The target was the FKBP-type peptidyl-prolyl cis-trans isomerase SlyD from Prevotellaceae.

Target sequence: MMEKYISIYYRLCDVTDGQNELIEEFSKDYPYHCILGIGELLDEFERQISEIEAGHEFDITLRPEQAYGEYSDEKVVEIEKETFVVDGAFDNENVYEDAVIPLRDEDGNYLKGIVMEVRDNSVIVNLNHPLAGRVLNFHGGVIENREASNKDVNNIIEEYDCVGNHCNCNCNCEDNNSKHQGECRCRHRRRE

Starting minibinder sequence: SFKFLSLEEFKEFFKNATDEEVISLFYMYFGKGFSGYAPYYSEEEKRLMEEIKRKYIKVMLRRR

The predicted pose of the binder on its target:
């Protein structure tokens, strides 16, 4: 399936229980650009906007099961203070009530947690996504909706490109910090 | 059961991340196109998030 390039503007609000709390906004002057079909957006949001022609508005409400899921009490965990010891001391500069902290679980997955409480020997950490359990409303419009071109992809990812010298086998500036002495390779492999 | 990461450790990890690790980092920061943690990120973290998103897109396009 061909990837689509979408440019949109919107206000995202938490509308759980009838509230209306702004979470984020992309204006027409500073729109959101993305490639559909690669898992970048919430699946249901992507499905709905993919069918909306440029110039048309949308008003999309997602329930938790279509967004970040239900809030789970099982994702509130108690972690030993020893885990947060850095250089022999508990890291109180970075680990305090309401701090967002990076963690890695036993399976090697990375996650963020919010500190709920620092106790004498443990820290209570909330591992739920902050929008878990929330009903989300996206209200905005589609500026562009078309097949993605190489230029569209490059604009989004700032794809490097060919180094100053002609590239031999493959341009390979994967990292824009190739500090090698005048040597860098360009490679374009879109298809296997 | 959990490991706490310093910012320096996290940056070094990202520099050498495998494709699967990049996908995991993308989901941690963006949760499929949006992060509820965005108000809490420093400007340095936001720049890192953009690099993670860029690398994620490359990974996903490569895997097709």
């Amino acid at each position: 399936m061909m990837e689509k390039y979408i440019s949109i503007y919107y206000r995202l609000c938490d509308v759980t229980d009838g509230q209306n709390e702004l979470i984020e906004e992309f204006s027409k002057d500073y729109p959101y650009h993305c490639i559909l079909g690669i898992g970048e957006l919430l699946d249901e949001f992507e499905r709905q906007i993919s069918e909306i022609e440029a110039g048309h508005e949308f008003d999309i409400t997602l329930r938790p099961e279509q967004a970040y899921g239900e809030y789970s009490d099982e994702k509130v965990v108690e972690i030993e203070k020893e885990t947060f010891v850095v250089d022999g001391a508990f890291d109180n500069e970075n680990v305090y009530e309401d701090a967002v902290i990076p963690l890695r679980d036993e399976d090697g997955n990375y996650l963020k947690g919010i500190v709920m409480e620092v106790r004498d020997n443990s820290v209570i950490v909330n591992l739920n996504h902050p929008l878990a359990g929330r009903v989300l409303n996206f209200h905005g419009g589609v500026i562009e909706n078309r097949e993605a071109s190489n230029k569209d992809v490059n604009n989004i990812i700032e794809e490097y490109d060919c180094v100053g010298n002609h590239c031999n086998c493959n341009c390979n500036c994967e990292d824009n910090n190739s500090k090698h002495q005048g040597e860098c390779r360009c490679r374009h492999r879109r298809r296997e | 059961s959990f490991k706490f990461l310093s910012l320096e450790e996290f940056k070094e990890f990202f520099k050498n991340a495998t494709d699967e690790e990049v996908i995991s980092l993308f989901y941690m920061y963006f949760g499929k196109g949006f992060s509820g943690y965005a108000p809490y990120y420093s400007e340095e973290e936001k720049r890192l998030m953009e690099e993670i998103k860029r690398k994620y897109i490359k990974v996903m396009l490569r895997r097709r």

All structures and effects on binding described here were predicted by computation, not measured in a laboratory.

## Trial 1: F2M and S24T

F2M, in the binder's N-terminal loop, and S24T, in helix 2, left the predicted stability of the complex about unchanged. Met2 kept the phenylalanine's contacts with target Ile79 and Asp105 but exchanged Leu103 and Leu127 for Leu111, suggesting that this surface accepted either hydrophobic shape. Ser24 had only grazed target Tyr110, and Thr24 found no steady partner. The starting design remained the template, the best design so far and the basis for the next trial.

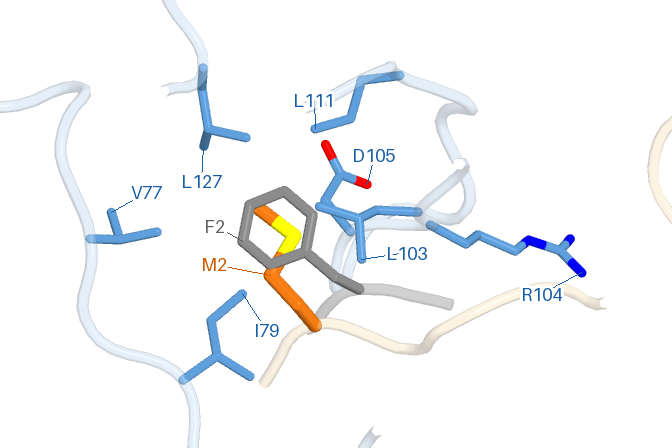
F2M, with the old side chain in gray, the new one in orange, and target residues including Ile79, Leu103 and Leu111 in blue. The close-ups each come from a single predicted structure, whose polar contacts are dashed; the text goes by what most predictions agree on, which may be fewer bonds.

## Trial 2: F34P and Y56W

Computationally, the binder carrying F34P in the central loop and Y56W in helix 3 bound comparably to the template. Pro34 lay against target Tyr10 and Leu41, giving up packing and a backbone hydrogen bond with Tyr68. Trp56 replaced hydrogen bonds to the backbone of target Ile38 and Gly39 with packing. Gains and losses may have balanced, and the pair was set aside.

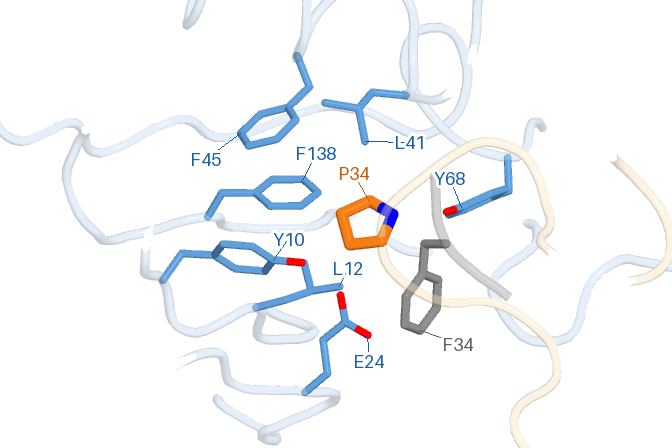
F34P among target Tyr10, Leu41 and Tyr68.

## Trial 3: F13M and F34K

Benchmarked against the template, the variant with F13M in helix 1 and F34K ranked about equally for predicted binding and was not kept. Met13 rested on target Tyr110 as Phe13 had. Lys34 only brushed target Glu40, Leu41 and Tyr68, which suggested that the ring of Phe34 was dispensable.

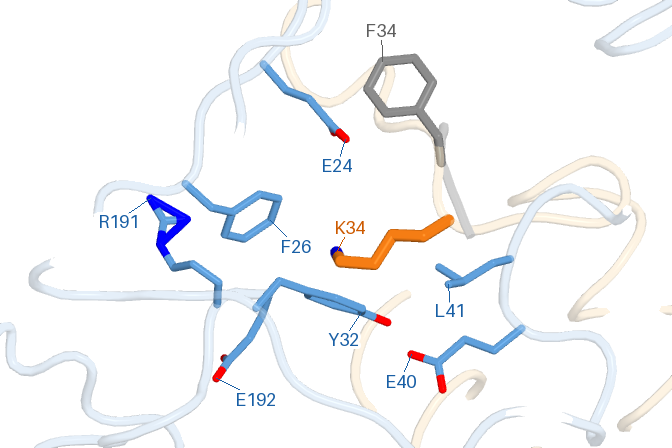
F34K near target Glu24, Glu40 and Leu41.

## Trial 4: K53R

K53R, in helix 3, raised the predicted affinity. Lys53 had formed a salt bridge with target Glu40 and a hydrogen bond with Tyr32. Arg53 kept the bridge, bonded instead to the backbone of target His33, and leaned on Tyr160. Its broad guanidinium group, with several hydrogen-bond donors, probably spanned the acid and the backbone more readily than an amine could. This variant became the template.

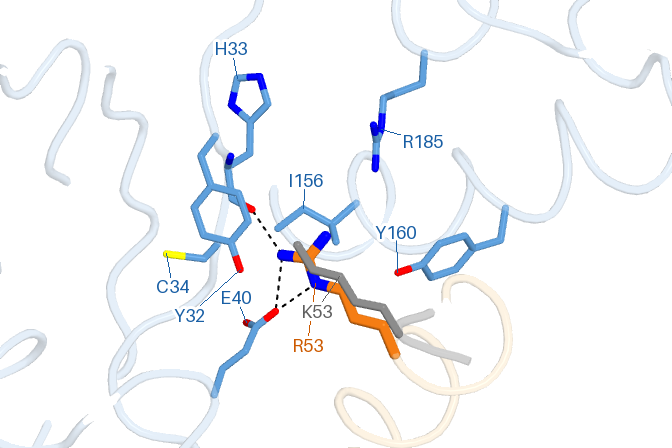
K53R beside target Tyr32, His33, Glu40 and Tyr160.

## Trial 5: F10L and F34P

F10L in helix 1, together with F34P, stabilized the modelled complex. Leu10 preserved packing against target Pro102 and Tyr110. In this template, Phe34 had sat among target Tyr10, Leu41, Leu42, Phe45 and Phe138, whereas Pro34 met target Tyr10, Glu24 and Phe26. Proline may have stiffened the loop, but it had brought no gain alongside Y56W, so neither change could be credited alone. Both were carried forward.

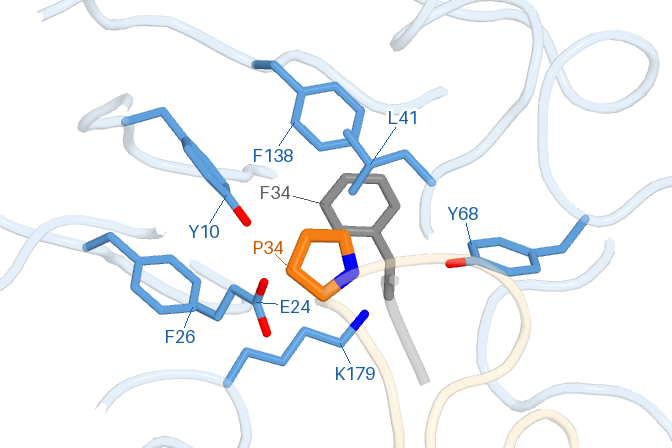
F34P with target Tyr10, Glu24, Phe26 and Phe138.

## Trial 6: Y27Q and E43H

With Y27Q in helix 2 and E43H in helix 3, the binder was predicted to bind much like the template. Gln27 lost a faint contact with target Gly39, while His43, at a previously unengaged position, skimmed target Gly164 and Asn165. Several contacts with target Lys112 disappeared elsewhere without evident net cost. The template stayed.

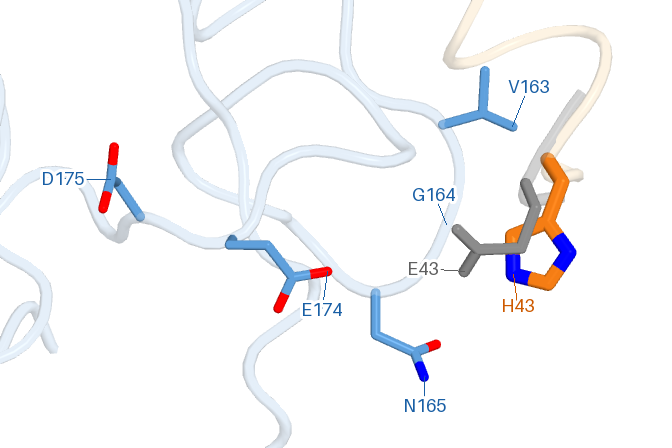
E43H near target Gly164 and Asn165.

## Trial 7: E21F and L25Y

The variant with E21F and L25Y, both in helix 2, ranked far lower for predicted binding and was dropped. Both new rings pressed on target Tyr110, which Leu25 had touched and Glu21 had not. Binder Leu10 lost its hold on that tyrosine, and binder Glu45 lost its salt bridge to target Lys112. The added bulk plausibly crowded an already occupied site.

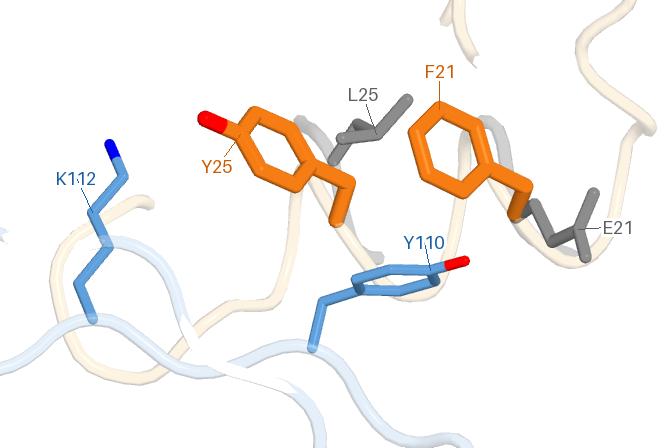
L25Y and E21F beside target Tyr110 and Lys112.

## Trial 8: Y37Q and R53T

Predicted affinity was lower with Y37Q in the central loop and R53T, and neither was kept. Tyr37 had covered target Val100, Lys112, Ile114 and Pro130, while Gln37 scarcely reached target Ile23. The short Thr53 touched target Tyr160 but lacked the arginine's bonds to His33 and Glu40. The binder also shifted on the target, and either loss could have been responsible.

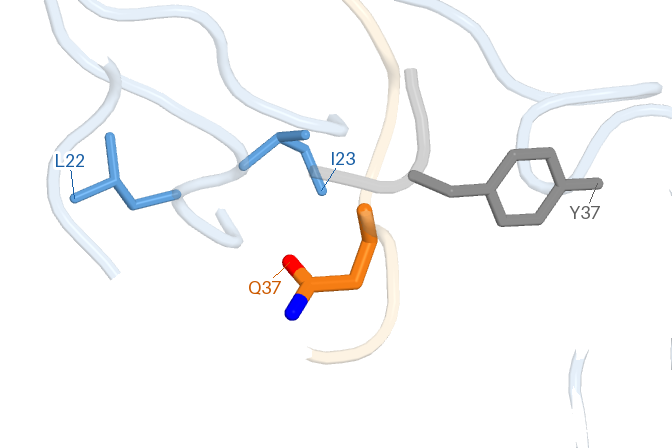
Y37Q near target Leu22 and Ile23, with the old binder laid onto the new pose.

## Trial 9: S35P and K46R

S35P in the central loop and K46R in helix 3 left the modelled complex about as stable as before. Ser35 had hydrogen-bonded to target Glu24 and Tyr68. Proline, lacking both hydroxyl and backbone NH, lay against target Phe26 and Tyr32 instead, perhaps an even trade. Binder position 46 made no steady contact in either form. The template was retained.

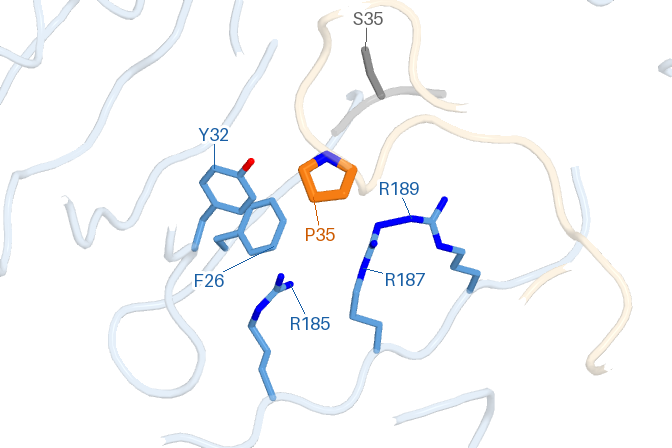
S35P near target Phe26 and Tyr32, with the old binder superimposed on the new pose.

## Trial 10: S24V

Computationally, the binder carrying S24V bound less favorably than the template and was discarded. In this template, Ser24 hydrogen-bonded to the backbone of target Tyr110. Valine could only pack against that residue, and binder Leu25 lost its own contact with it. Since threonine had been tolerated in trial 1, the missing hydroxyl seemed a likelier cause than branching, although Thr24 had formed no steady bond itself.

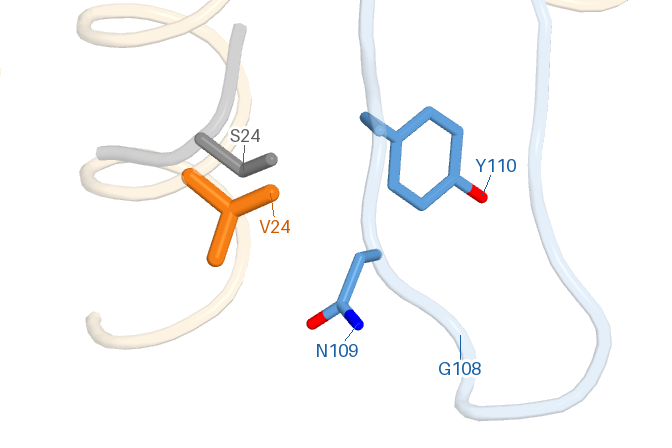
S24V beside target Gly108, Asn109 and Tyr110.

## Trial 11: Y40E and E51R

Against the template, the variant with Y40E in the central loop and E51R in helix 3 ranked higher for predicted binding. The contacts did not explain this well. Binder Tyr40 had rested on target Val100, Glu51 had had no steady partner, and neither replacement found one. Elsewhere, binder Met28 gained target Pro102, as it had in trials without improvement. Both changes entered the template.

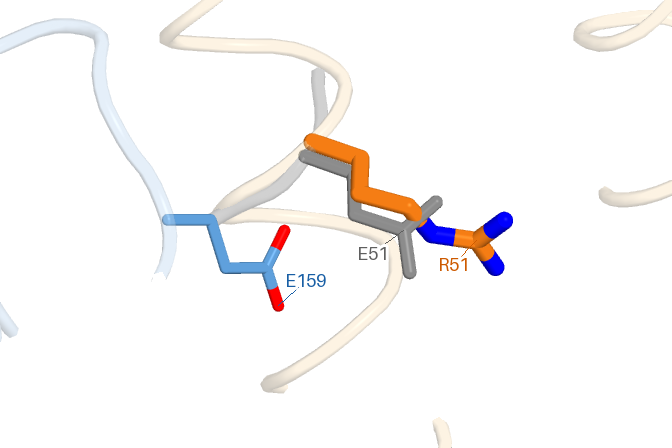
E51R near target Glu159.

## Trial 12: S1Q

S1Q, at the binder's N-terminus, gave similar predicted affinity and was not adopted. Gln1 touched target Glu106 as serine had and added a hydrogen bond between the backbones, which may have been worth little at a flexible chain end.

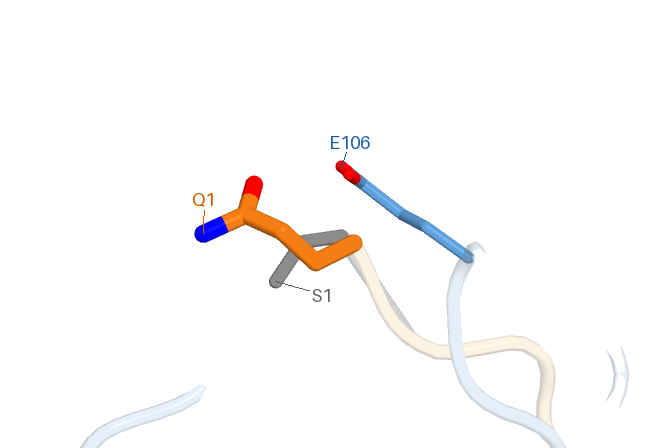
S1Q beside target Glu106.

## Trial 13: L61M

L61M, late in helix 3, left the computed stability of the complex essentially unchanged. Met61 maintained the leucine's packing against target Val153 and also reached Glu3. Either hydrophobic side chain apparently sufficed, and leucine stayed.

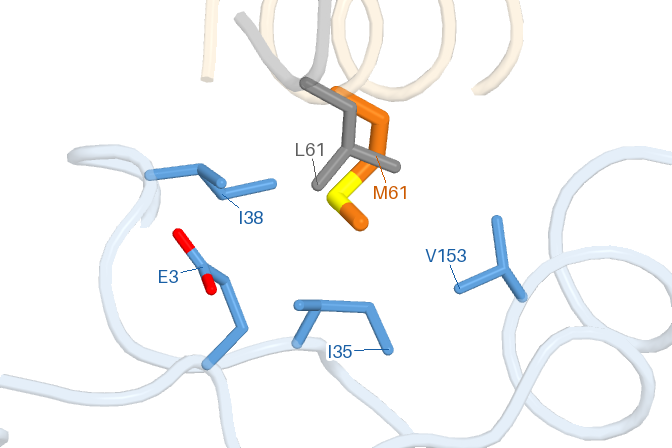
L61M with target Glu3 and Val153.

## Trial 14: Y29W and K32N

The binder carrying Y29W in helix 2 and K32N in the central loop was predicted to bind less well than the template. Trp29, like Tyr29, only grazed target Lys112. Asn32 made a backbone hydrogen bond with target Leu42 but, being neutral, forfeited the salt bridge to Asp43. That loss was a plausible cause, though the tryptophan could not be excluded. Neither change was kept.

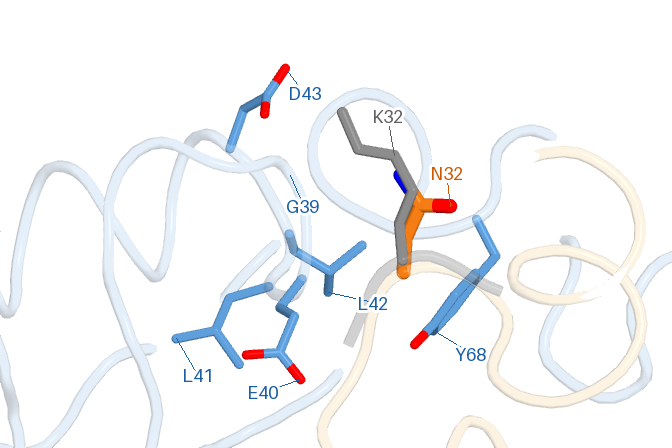
K32N near target Leu41, Leu42 and Asp43.

## Trial 15: S35K and Y37M

The central-loop variant with S35K and Y37M ranked about level with the template for predicted binding and was set aside. Lys35 lost the serine's light contacts, including target Glu24 and Tyr68, and Met37 brushed target Pro130. Tyr37 had no steady partner in this model of the template, so there was probably little to lose.

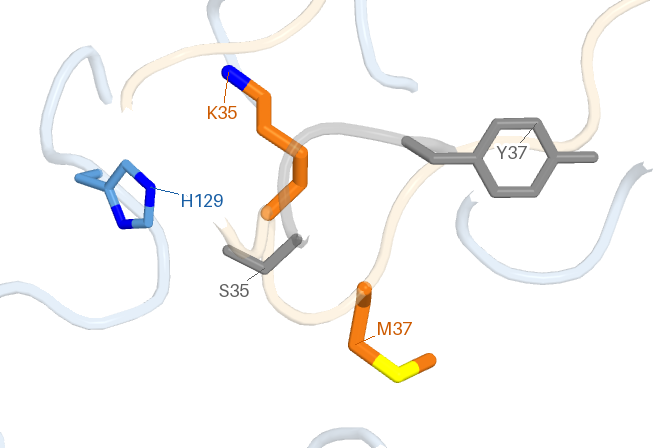
Y37M and S35K near target His129, with the old binder laid onto the new pose.

## Trial 16: E40D

With E40D in the binder's central loop, expected affinity was similar. Neither acid engaged the target steadily, so shortening the side chain at constant charge presumably mattered little. Glutamate remained.

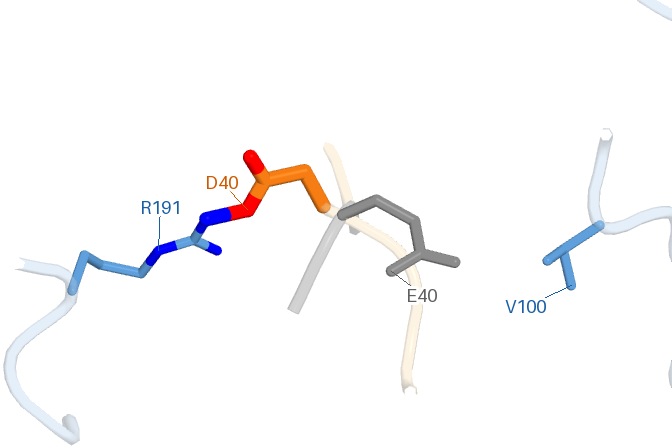
E40D with target Val100 and Arg191.

## Trial 17: F4Y and G33L

F4Y in the binder's strand and G33L in the central loop stabilized the predicted complex. Tyr4 occupied the same largely hydrophobic pocket as Phe4, lined by target residues including Phe84, Val95, Ile101 and Leu103, and added a hydrogen bond to Asp91. Gly33 had offered a backbone hydrogen bond to target Glu40, whereas Leu33 packed against target Glu24 and Leu131. The new hydroxyl, the added packing or both may have helped, and the pair joined the template.

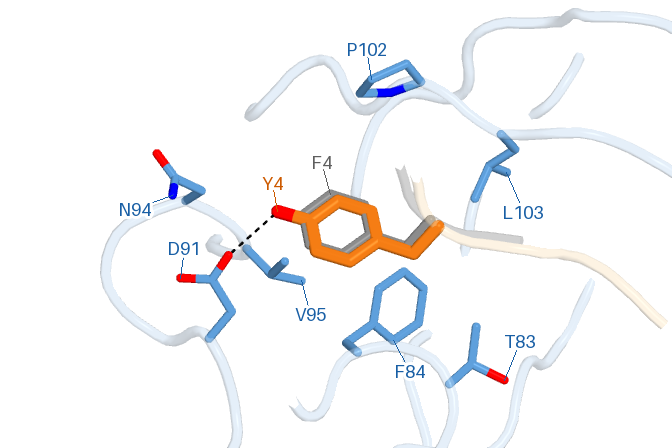
F4Y among target Phe84, Asp91, Val95 and Leu103.

## Trial 18: Y29W and L33N

Computationally, the binder carrying Y29W and L33N bound less favorably than the template and was not kept. Trp29 exchanged packing against target Lys112 for a backbone hydrogen bond, while the polar Asn33 retained only glancing contact with target Glu24 and Leu131. Losing the leucine's packing may have been costly, but Y29W had also been part of the setback in trial 14 and remained suspect.

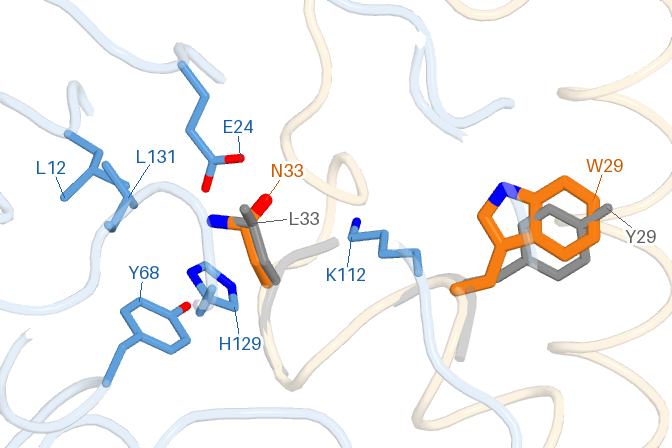
L33N and Y29W with target Glu24, Lys112 and Leu131.

## The resulting design

The best design was that of trial 17, which carried F4Y, F10L, G33L, F34P, Y40E, E51R and K53R. It ranked far above the start for predicted binding, and its interface was modelled with confidence.

Final sequence: SFKYLSLEELKEFFKNATDEEVISLFYMYFGKLPSGYAPEYSEEEKRLMERIRRKYIKVMLRRR

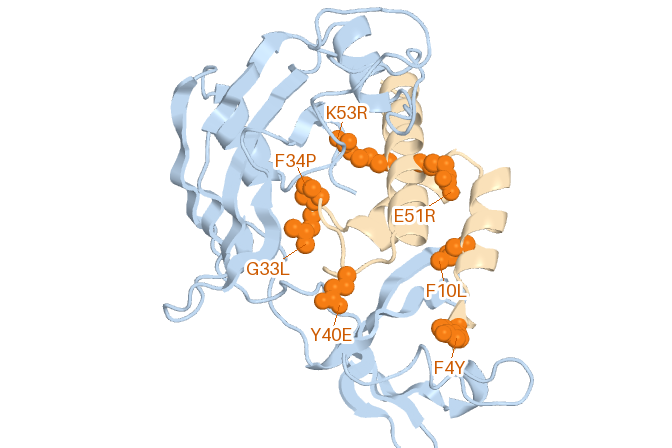
The whole final complex, with the target in pale blue, the binder in pale orange, and side chains that differ from the start as orange spheres.

## What the target favored

The predictions favored a binder strand paired with the backbone of target Pro102 and Arg104, with an aromatic residue at position 4 filling the pocket beside target Asp91. Hydrophobic binder residues 5, 10, 13, 25 and 28 surrounded target Tyr110, whose backbone bonded to the small, polar Ser24.

In the binder's central loop, the favored combination was Lys32 opposite target Asp43, followed by Leu33 and Pro34, although none was tested alone. In helix 3, arginine at position 53, bridging target His33 and Glu40, was the only gain traced to a single change. Binder Ile57, Met60 and Leu61 covered the hydrophobic patch of target Ile38, Val153 and Ile157.

The predictions disfavored valine at binder position 24, paired aromatic rings at 21 and 25, the joint loss of Tyr37 and Arg53, and tryptophan at 29 combined with asparagine at 32 or 33.